Biochemist: The target is small ribosomal subunit protein bS16 from Leptospira: MVKIRLQRTGAKNNPHYRVVAADARSPRDGKFIDILGHYHPAEVKSQTVLDKEKILGWLSKGAQPTGTVLNLIKHEGIWAEYKQSLKK

The starting nanobody, numbered sequentially along its chain, is: QVQLVESGGGSVQAGGSLRLSCAASGQNFSIDYAGWFRQAPGKEREGVAALDAGSGSTYYADSVKGRFTVSLDNAKNTVYLQMNSLKPEDTALYYCAAIVLLRDSSGNEDLEAYWGQGTQVTVSA

A model of the two together, with the target as the first chain:
Amino acid sequence: MVKIRLQRTGAKNNPHYRVVAADARSPRDGKFIDILGHYHPAEVKSQTVLDKEKILGWLSKGAQPTGTVLNLIKHEGIWAEYKQSLKK
Amino acid sequence: QVQLVESGGGSVQAGGSLRLSCAASGQNFSIDYAGWFRQAPGKEREGVAALDAGSGSTYYADSVKGRFTVSLDNAKNTVYLQMNSLKPEDTALYYCAAIVLLRDSSGNEDLEAYWGQGTQVTVSA
Repeated sequence: MVKIRLQRTGAKNNPHYRVVAADARSPRDGKFIDILGHYHPAEVKSQTVLDKEKILGWLSKGAQPTGTVLNLIKHEGIWAEYKQSLKK
Repeated sequence: QVQLVESGGGSVQAGGSLRLSCAASGQNFSIDYAGWFRQAPGKEREGVAALDAGSGSTYYADSVKGRFTVSLDNAKNTVYLQMNSLKPEDTALYYCAAIVLLRDSSGNEDLEAYWGQGTQVTVSA
């Protein structure tokens, strides 16, 4: 099963999280399949940068976002687009 | 699940100080990143201060630098915001937020964000 989840970056001076597609059995900081965006929790307007096309692609393949990622996807309008794409 | 509860809000005169607390409770978690946000009436929510629990690095909005200090007590899972030299424009509903590392019953670990309900800070001229 593929999850869309947060992963902490290794950069000390740049405290960001990646939004990644990863196997559900992979460790939190382990290998990921794809980078789908970035999340910077300290800033509201520049807080979240998501790759919409990649996320829509993974959602269509059955990838499961975590609760936090789902909220980000909803806030950015991507979830609404995904639901609309199911209506073909 | 993790719950964040803010406290320490209230009314104070300009130039005064307040200390906000945000207690995190739950099982099998640790705080990875925590911060404070605020929203004044008619304005967008803005980030105020944040702390990286691993490195200890802190981040502040320009409007509060030198006046506010964020800190974390890992033993109590409590995030603090010391607010000094308060101004009327600091009046807002202050929210705590944290990204925590959760471990489930299968040993899987995931990062999840939680928000508190907010505590009101009012600064009179």

Structural biologist: All structures and binding outcomes here are computed, not measured.

Biochemist: Does changing the binder's Asp32 to Ser and Tyr33 to Asp in CDR1, with Ile99 to Pro in CDR3, damage binding?

Structural biologist: It does; predicted binding suffers. Neither design docks convincingly, so contacts cannot say why. The starting sequence stays the reference.

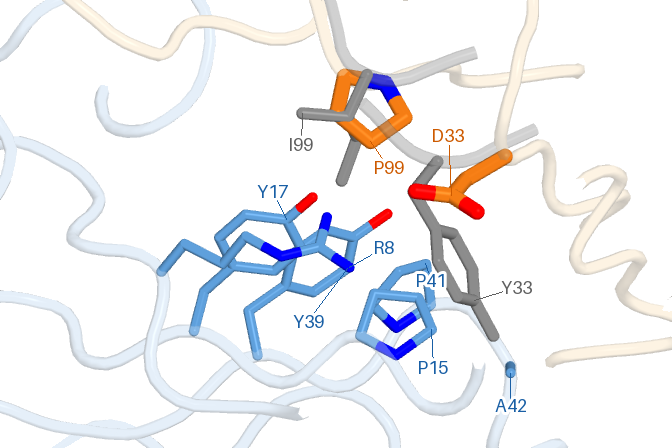
Tyr33 to Asp and Ile99 to Pro near target Tyr17 and Pro41, with old side chains gray, new ones orange and target residues blue. Dashes in these pictures mark polar contacts in a single prediction; some don't hold up in repeat predictions, and the text doesn't count them.

Biochemist: Do Gly54 to Arg in CDR2 and Leu101 to Ser in CDR3 improve complementarity?

Structural biologist: Yes, predicted binding improves, and a defined pose emerges. Arg54 forms a salt bridge with target Asp29 and lies against Arg8, despite the like charges of Arg8 and Arg28. Ser101 hydrogen-bonds to target Arg28, which a leucine side chain cannot do. Either change could be responsible, and both enter the reference.

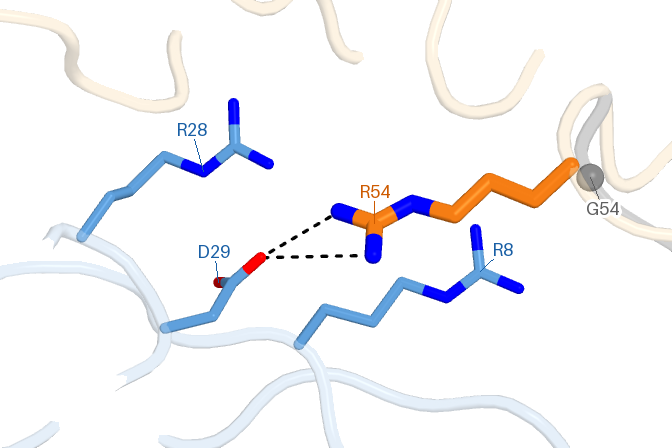
Gly54 to Arg, with target Arg8, Arg28 and Asp29.

Biochemist: Do Tyr59 to Asp in CDR2 and Glu112 to Tyr in CDR3 improve binding?

Structural biologist: No, predicted binding is far worse, with no reliable pose. Tyr59 rests on target Pro15, while Glu112 hydrogen-bonds to the backbone and side chain of Thr68. Losing either anchor may be costly.

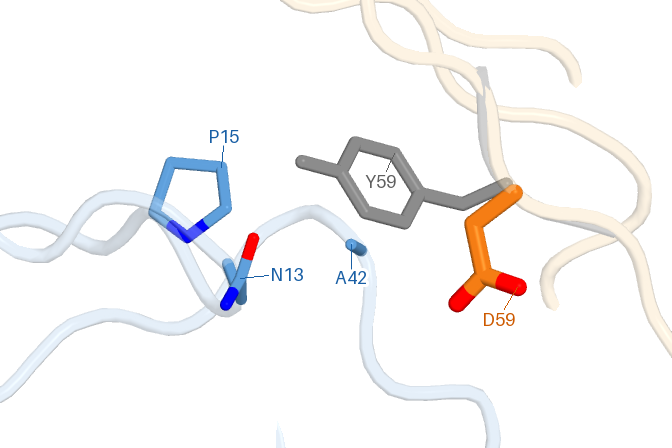
Tyr59 to Asp, laid onto the reference pose, with target Asn13, Pro15 and Ala42.

Biochemist: How do Tyr33 to Glu, Arg54 to Pro and, in CDR3, Asp110 to Tyr affect affinity?

Structural biologist: Predicted affinity falls steeply, and docking becomes uncertain. Tyr33 covers target Pro15, Tyr17, Pro41 and Ala42, a largely nonpolar patch that probably disfavors glutamate. The other changes remove the salt bridges from Arg54 to target Asp29 and from Asp110 to target Lys3.

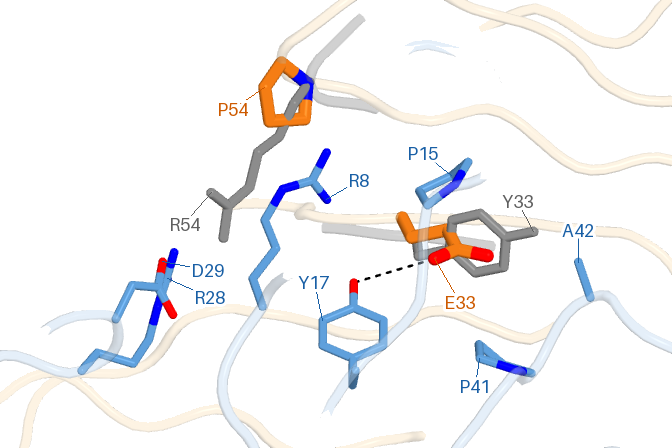
Tyr33 to Glu and Arg54 to Pro, with target Tyr17, Asp29 and Pro41.

Biochemist: Is the variant with Leu111 to Asp, in CDR3, a weaker or stronger partner?

Structural biologist: Much weaker, the prediction suggests, with no settled pose. Leu111 nestles against target Leu6, Gln7, Tyr17 and Arg28. Aspartate probably sacrifices that packing and buries a charge near Asp29.

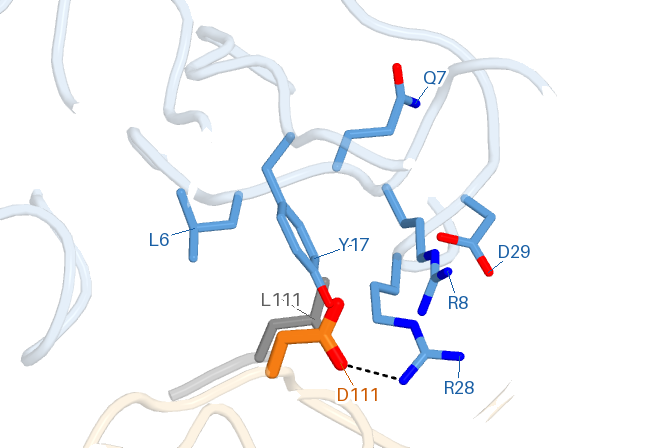
Leu111 to Asp, with target Leu6, Tyr17, Arg28 and Asp29.

Biochemist: Do Ile99 to Lys and Ala113 to Trp, both in CDR3, damage binding?

Structural biologist: They do; predicted binding suffers badly and the pose is lost. Ile99 sits against target Tyr17, Tyr39 and Pro41, rings that seem ill suited to a charge. Ala113 hydrogen-bonds through its backbone to target Thr68, and tryptophan might crowd that approach.

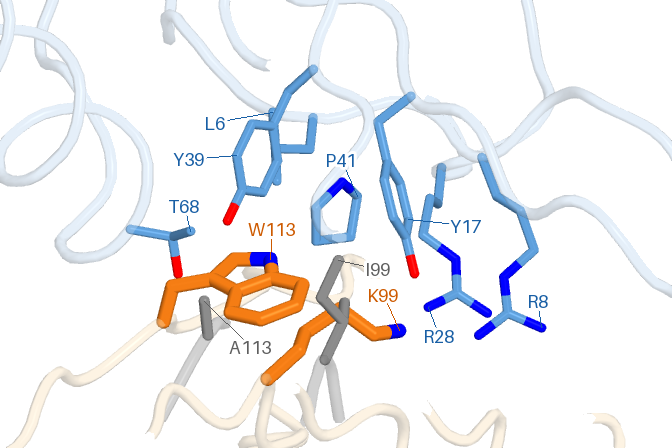
Ile99 to Lys and Ala113 to Trp, with target Tyr17, Tyr39, Pro41 and Thr68.

Biochemist: Do Arg54 to Ser, Leu111 to Pro and Ala113 to Trp improve complementarity?

Structural biologist: No, modelled binding worsens greatly, leaving no dependable pose. Serine cannot form the salt bridge to target Asp29, proline may distort CDR3 where leucine packs, and tryptophan again risks crowding. Their effects cannot be separated.

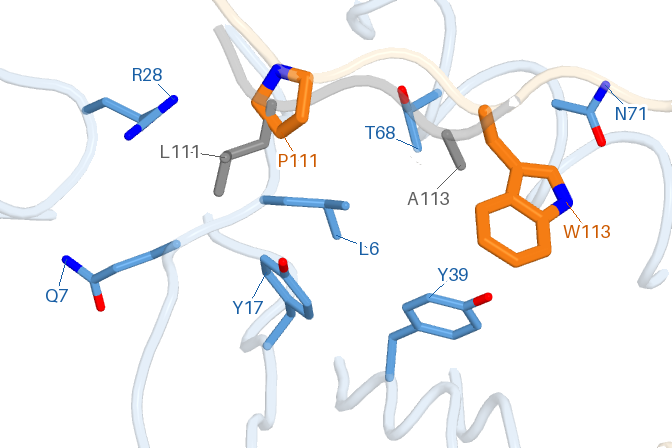
Leu111 to Pro and Ala113 to Trp, with target Leu6, Tyr17 and Thr68.

Biochemist: Does Leu111 to Tyr improve binding?

Structural biologist: Yes, in the prediction. Tyrosine keeps leucine's contacts, extends to target Arg8 and Asp29, and hydrogen-bonds to Arg28 and Asp29. A ring with a polar tip seems to suit this partly nonpolar, partly charged site, although the binder's Asp32 loses a backbone hydrogen bond to Arg8. Tyr111 joins the reference.

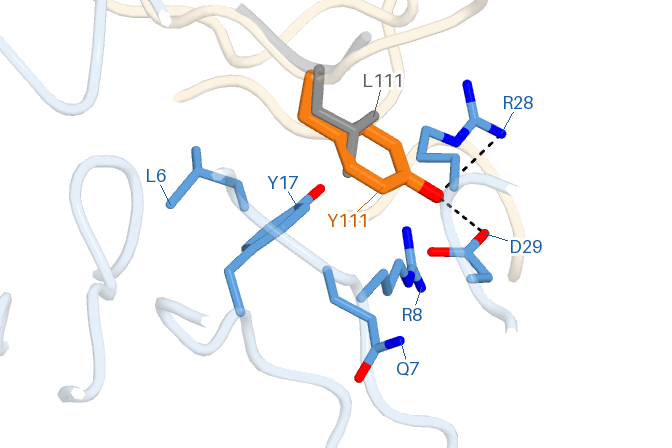
Leu111 to Tyr, with target Arg8, Tyr17, Arg28 and Asp29.

Biochemist: What do Tyr33 to Phe, Arg54 to Lys and Tyr59 to Thr do to affinity?

Structural biologist: Predicted affinity increases, and all three carry forward. Tyr33 now contacts only target Ala42, whereas Phe33 also reaches Pro41. Lys54 gives up the bridge to target Asp29 but avoids Arg28's charge, staying beside Arg8. Tyr59 only grazes target Asn13, and Thr59 makes no lasting contact. Elsewhere, the binder's Asp32, Phe37 and Asp110 gain packing on target Arg8, Val44 and Thr66, respectively. The benefit may be shared.

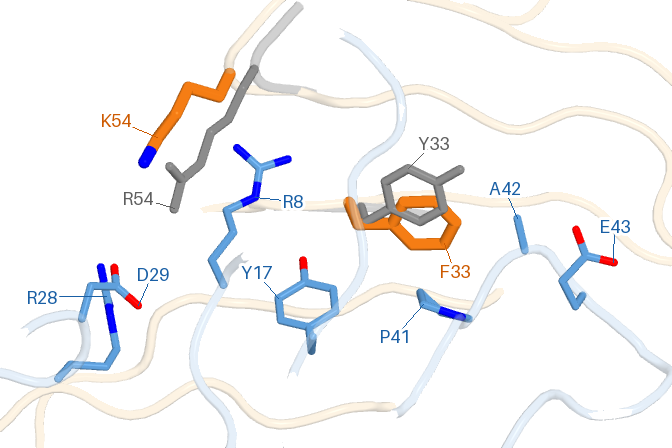
Tyr33 to Phe and Arg54 to Lys, with target Arg8, Arg28, Pro41 and Ala42.

Biochemist: Is the variant with Ala50 to Glu, in CDR2, and Tyr111 to Val weaker or stronger?

Structural biologist: Far weaker, it appears from the model, which no longer places it reliably. Valine lacks tyrosine's reach and hydroxyl, while glutamate puts a charge where Ala50 just brushes target Ala42. Both may hurt.

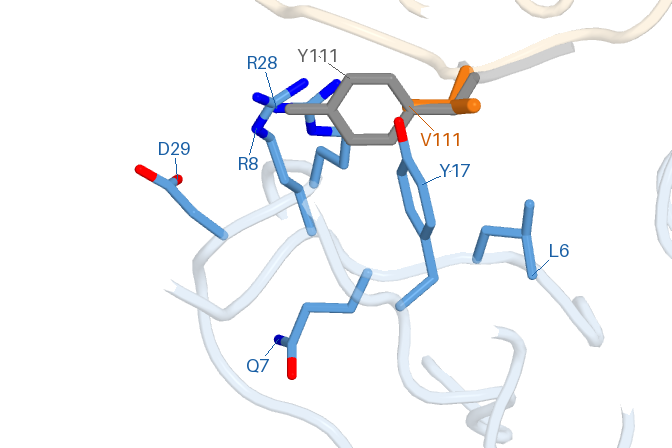
Tyr111 to Val, with target Leu6, Tyr17, Arg28 and Asp29.

Biochemist: Do Asp32 to Trp and, in CDR2, Ser57 to Tyr damage binding?

Structural biologist: They don't; predicted binding improves. Trp32 still lies against target Arg8, but loses aspartate's salt bridge to it and hydrogen bond to Tyr17. An aromatic face against arginine may compensate. Tyr57 keeps serine's contact with target Asn13 and adds a hydrogen bond to its backbone. The pair enters the reference.

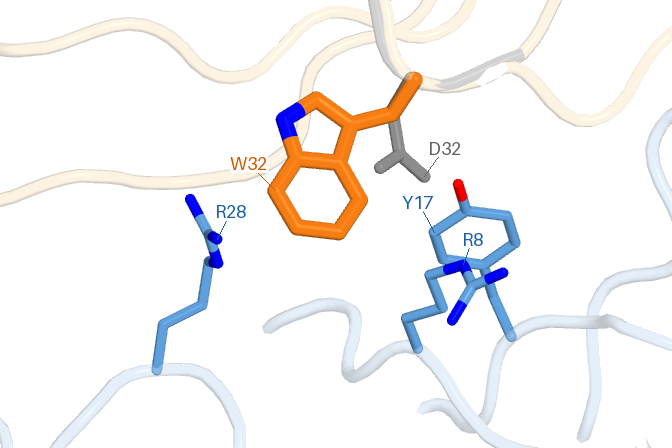
Asp32 to Trp, with target Arg8, Tyr17 and Arg28.

Biochemist: Do the reversals Trp32 to Asp and Tyr111 to Leu improve complementarity?

Structural biologist: No, predicted binding is much worse, though a pose survives. Asp32 regains its polar contacts, but Leu111 cannot hydrogen-bond to target Arg28 and Asp29. The binder's Lys54 also nears Arg28's like charge, and Asp110 leaves target Thr66. Given the earlier single change, losing tyrosine probably contributes.

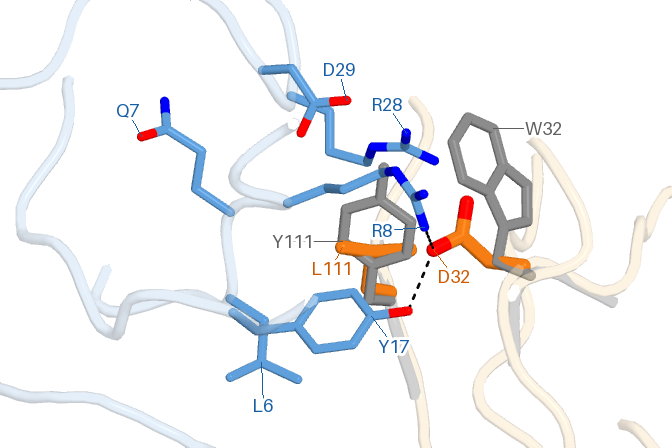
Tyr111 to Leu and Trp32 to Asp, with target Arg8, Arg28 and Asp29.

Biochemist: Do Ser55 to Thr, in CDR2, and Ala113 to Glu improve binding?

Structural biologist: No, they make predicted binding worse. Ser55 skims target Arg8 and Lys12, while Thr55 settles against Lys12. Glu113 keeps the backbone bond to target Thr68 and adds packing and a hydrogen bond with Tyr39. The binder's Tyr57 gains target Pro15, but framework Phe37 loses Ala42 and Val44, which may outweigh those gains.

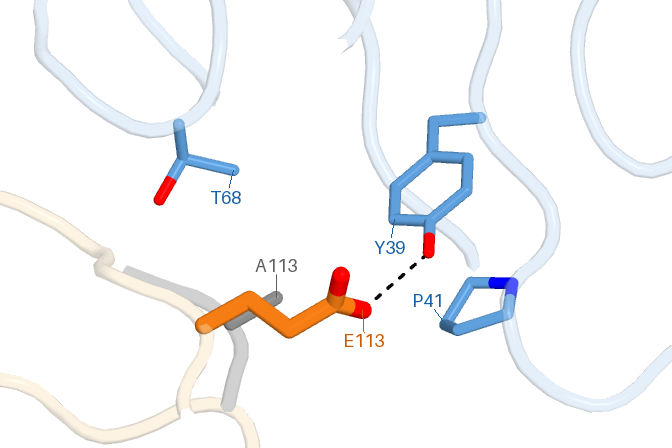
Ala113 to Glu, with target Tyr39, Pro41 and Thr68.

Biochemist: What is the effect of Lys54 to Arg with Ala113 to Glu on affinity?

Structural biologist: Predicted affinity decreases. Arg54 leans on target Arg8, which lysine now hardly reaches. Glu113 again engages target Tyr39, Tyr57 gains Pro15, and Phe37 loses the same packing. That repetition implicates Glu113, although it is never tested alone.

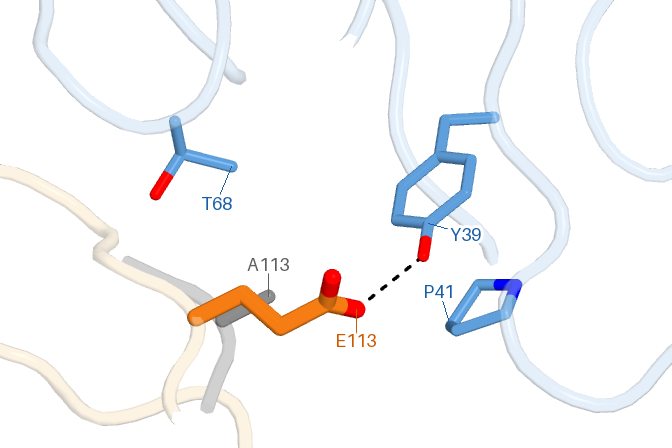
Ala113 to Glu in this variant, with target Tyr39, Pro41 and Thr68.

Biochemist: Is the variant with Glu109 to Ile, in CDR3, and Tyr111 to Arg weaker or stronger?

Structural biologist: Much weaker by prediction, without a credible pose. Isoleucine removes Glu109's salt bridge to target Arg28, and Arg111 would bring a positive charge between target Arg8 and Arg28, probably inviting repulsion.

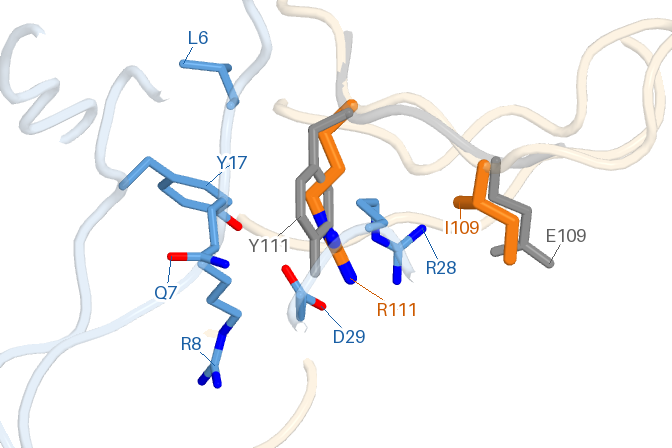
Tyr111 to Arg and Glu109 to Ile, laid onto the reference pose, with target Arg8, Arg28 and Asp29.

Biochemist: Do Thr59 to Gln, Glu109 to Trp and Tyr111 to Asp damage binding?

Structural biologist: They do; predicted binding drops sharply and docking is unresolved. Thr59 has no stable contact to lose, so the likelier causes are the missing salt bridge to target Arg28 and aspartate replacing tyrosine's packing.

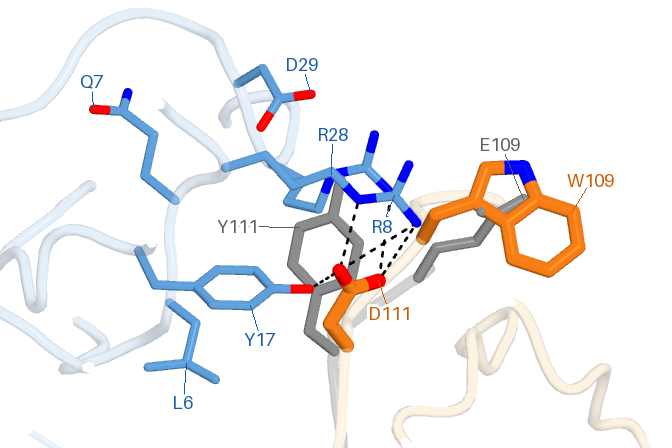
Tyr111 to Asp and Glu109 to Trp, with target Tyr17, Arg28 and Asp29.

Biochemist: Which design is best overall?

Structural biologist: The reference carrying Trp32, Phe33, Lys54, Tyr57, Thr59, Ser101 and Tyr111. It is predicted to bind far better than the start, with a confidently modelled interface. Its sequence is: QVQLVESGGGSVQAGGSLRLSCAASGQNFSIWFAGWFRQAPGKEREGVAALDAKSGYTTYADSVKGRFTVSLDNAKNTVYLQMNSLKPEDTALYYCAAIVSLRDSSGNEDYEAYWGQGTQVTVSA

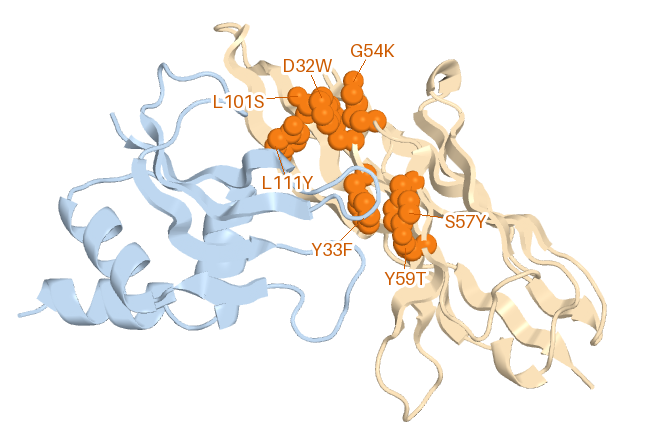
The final complex, target pale blue and binder pale orange, with side chains that differ from the start as orange spheres.

Biochemist: What does this target want from a binder?

Structural biologist: The predictions favor tyrosine at binder position 111, packing against target Leu6, Gln7 and Tyr17 while hydrogen-bonding to Arg28 and Asp29. It is the only gain isolated by a single change.

Around it, the favored design pairs the binder's Glu44, Asp52, Glu109 and Asp110 with target Lys45, Arg8, Arg28 and Lys3, respectively, though the first two are never varied. Ser101 adds a hydrogen bond to Arg28, while Glu112 and the Ala113 backbone hold target Thr68. Nonpolar Phe33, Phe37 and Ile99 cover the target's Tyr39 to Val44 stretch, and aromatic Trp32 and Tyr57 meet Arg8 and Asn13.

Judging mostly from combined changes, the predictions disfavor charged or small residues at 111, charges at 33, 50 and 99, tryptophan or glutamate at 113, and removing the acids at 109, 110 and 112.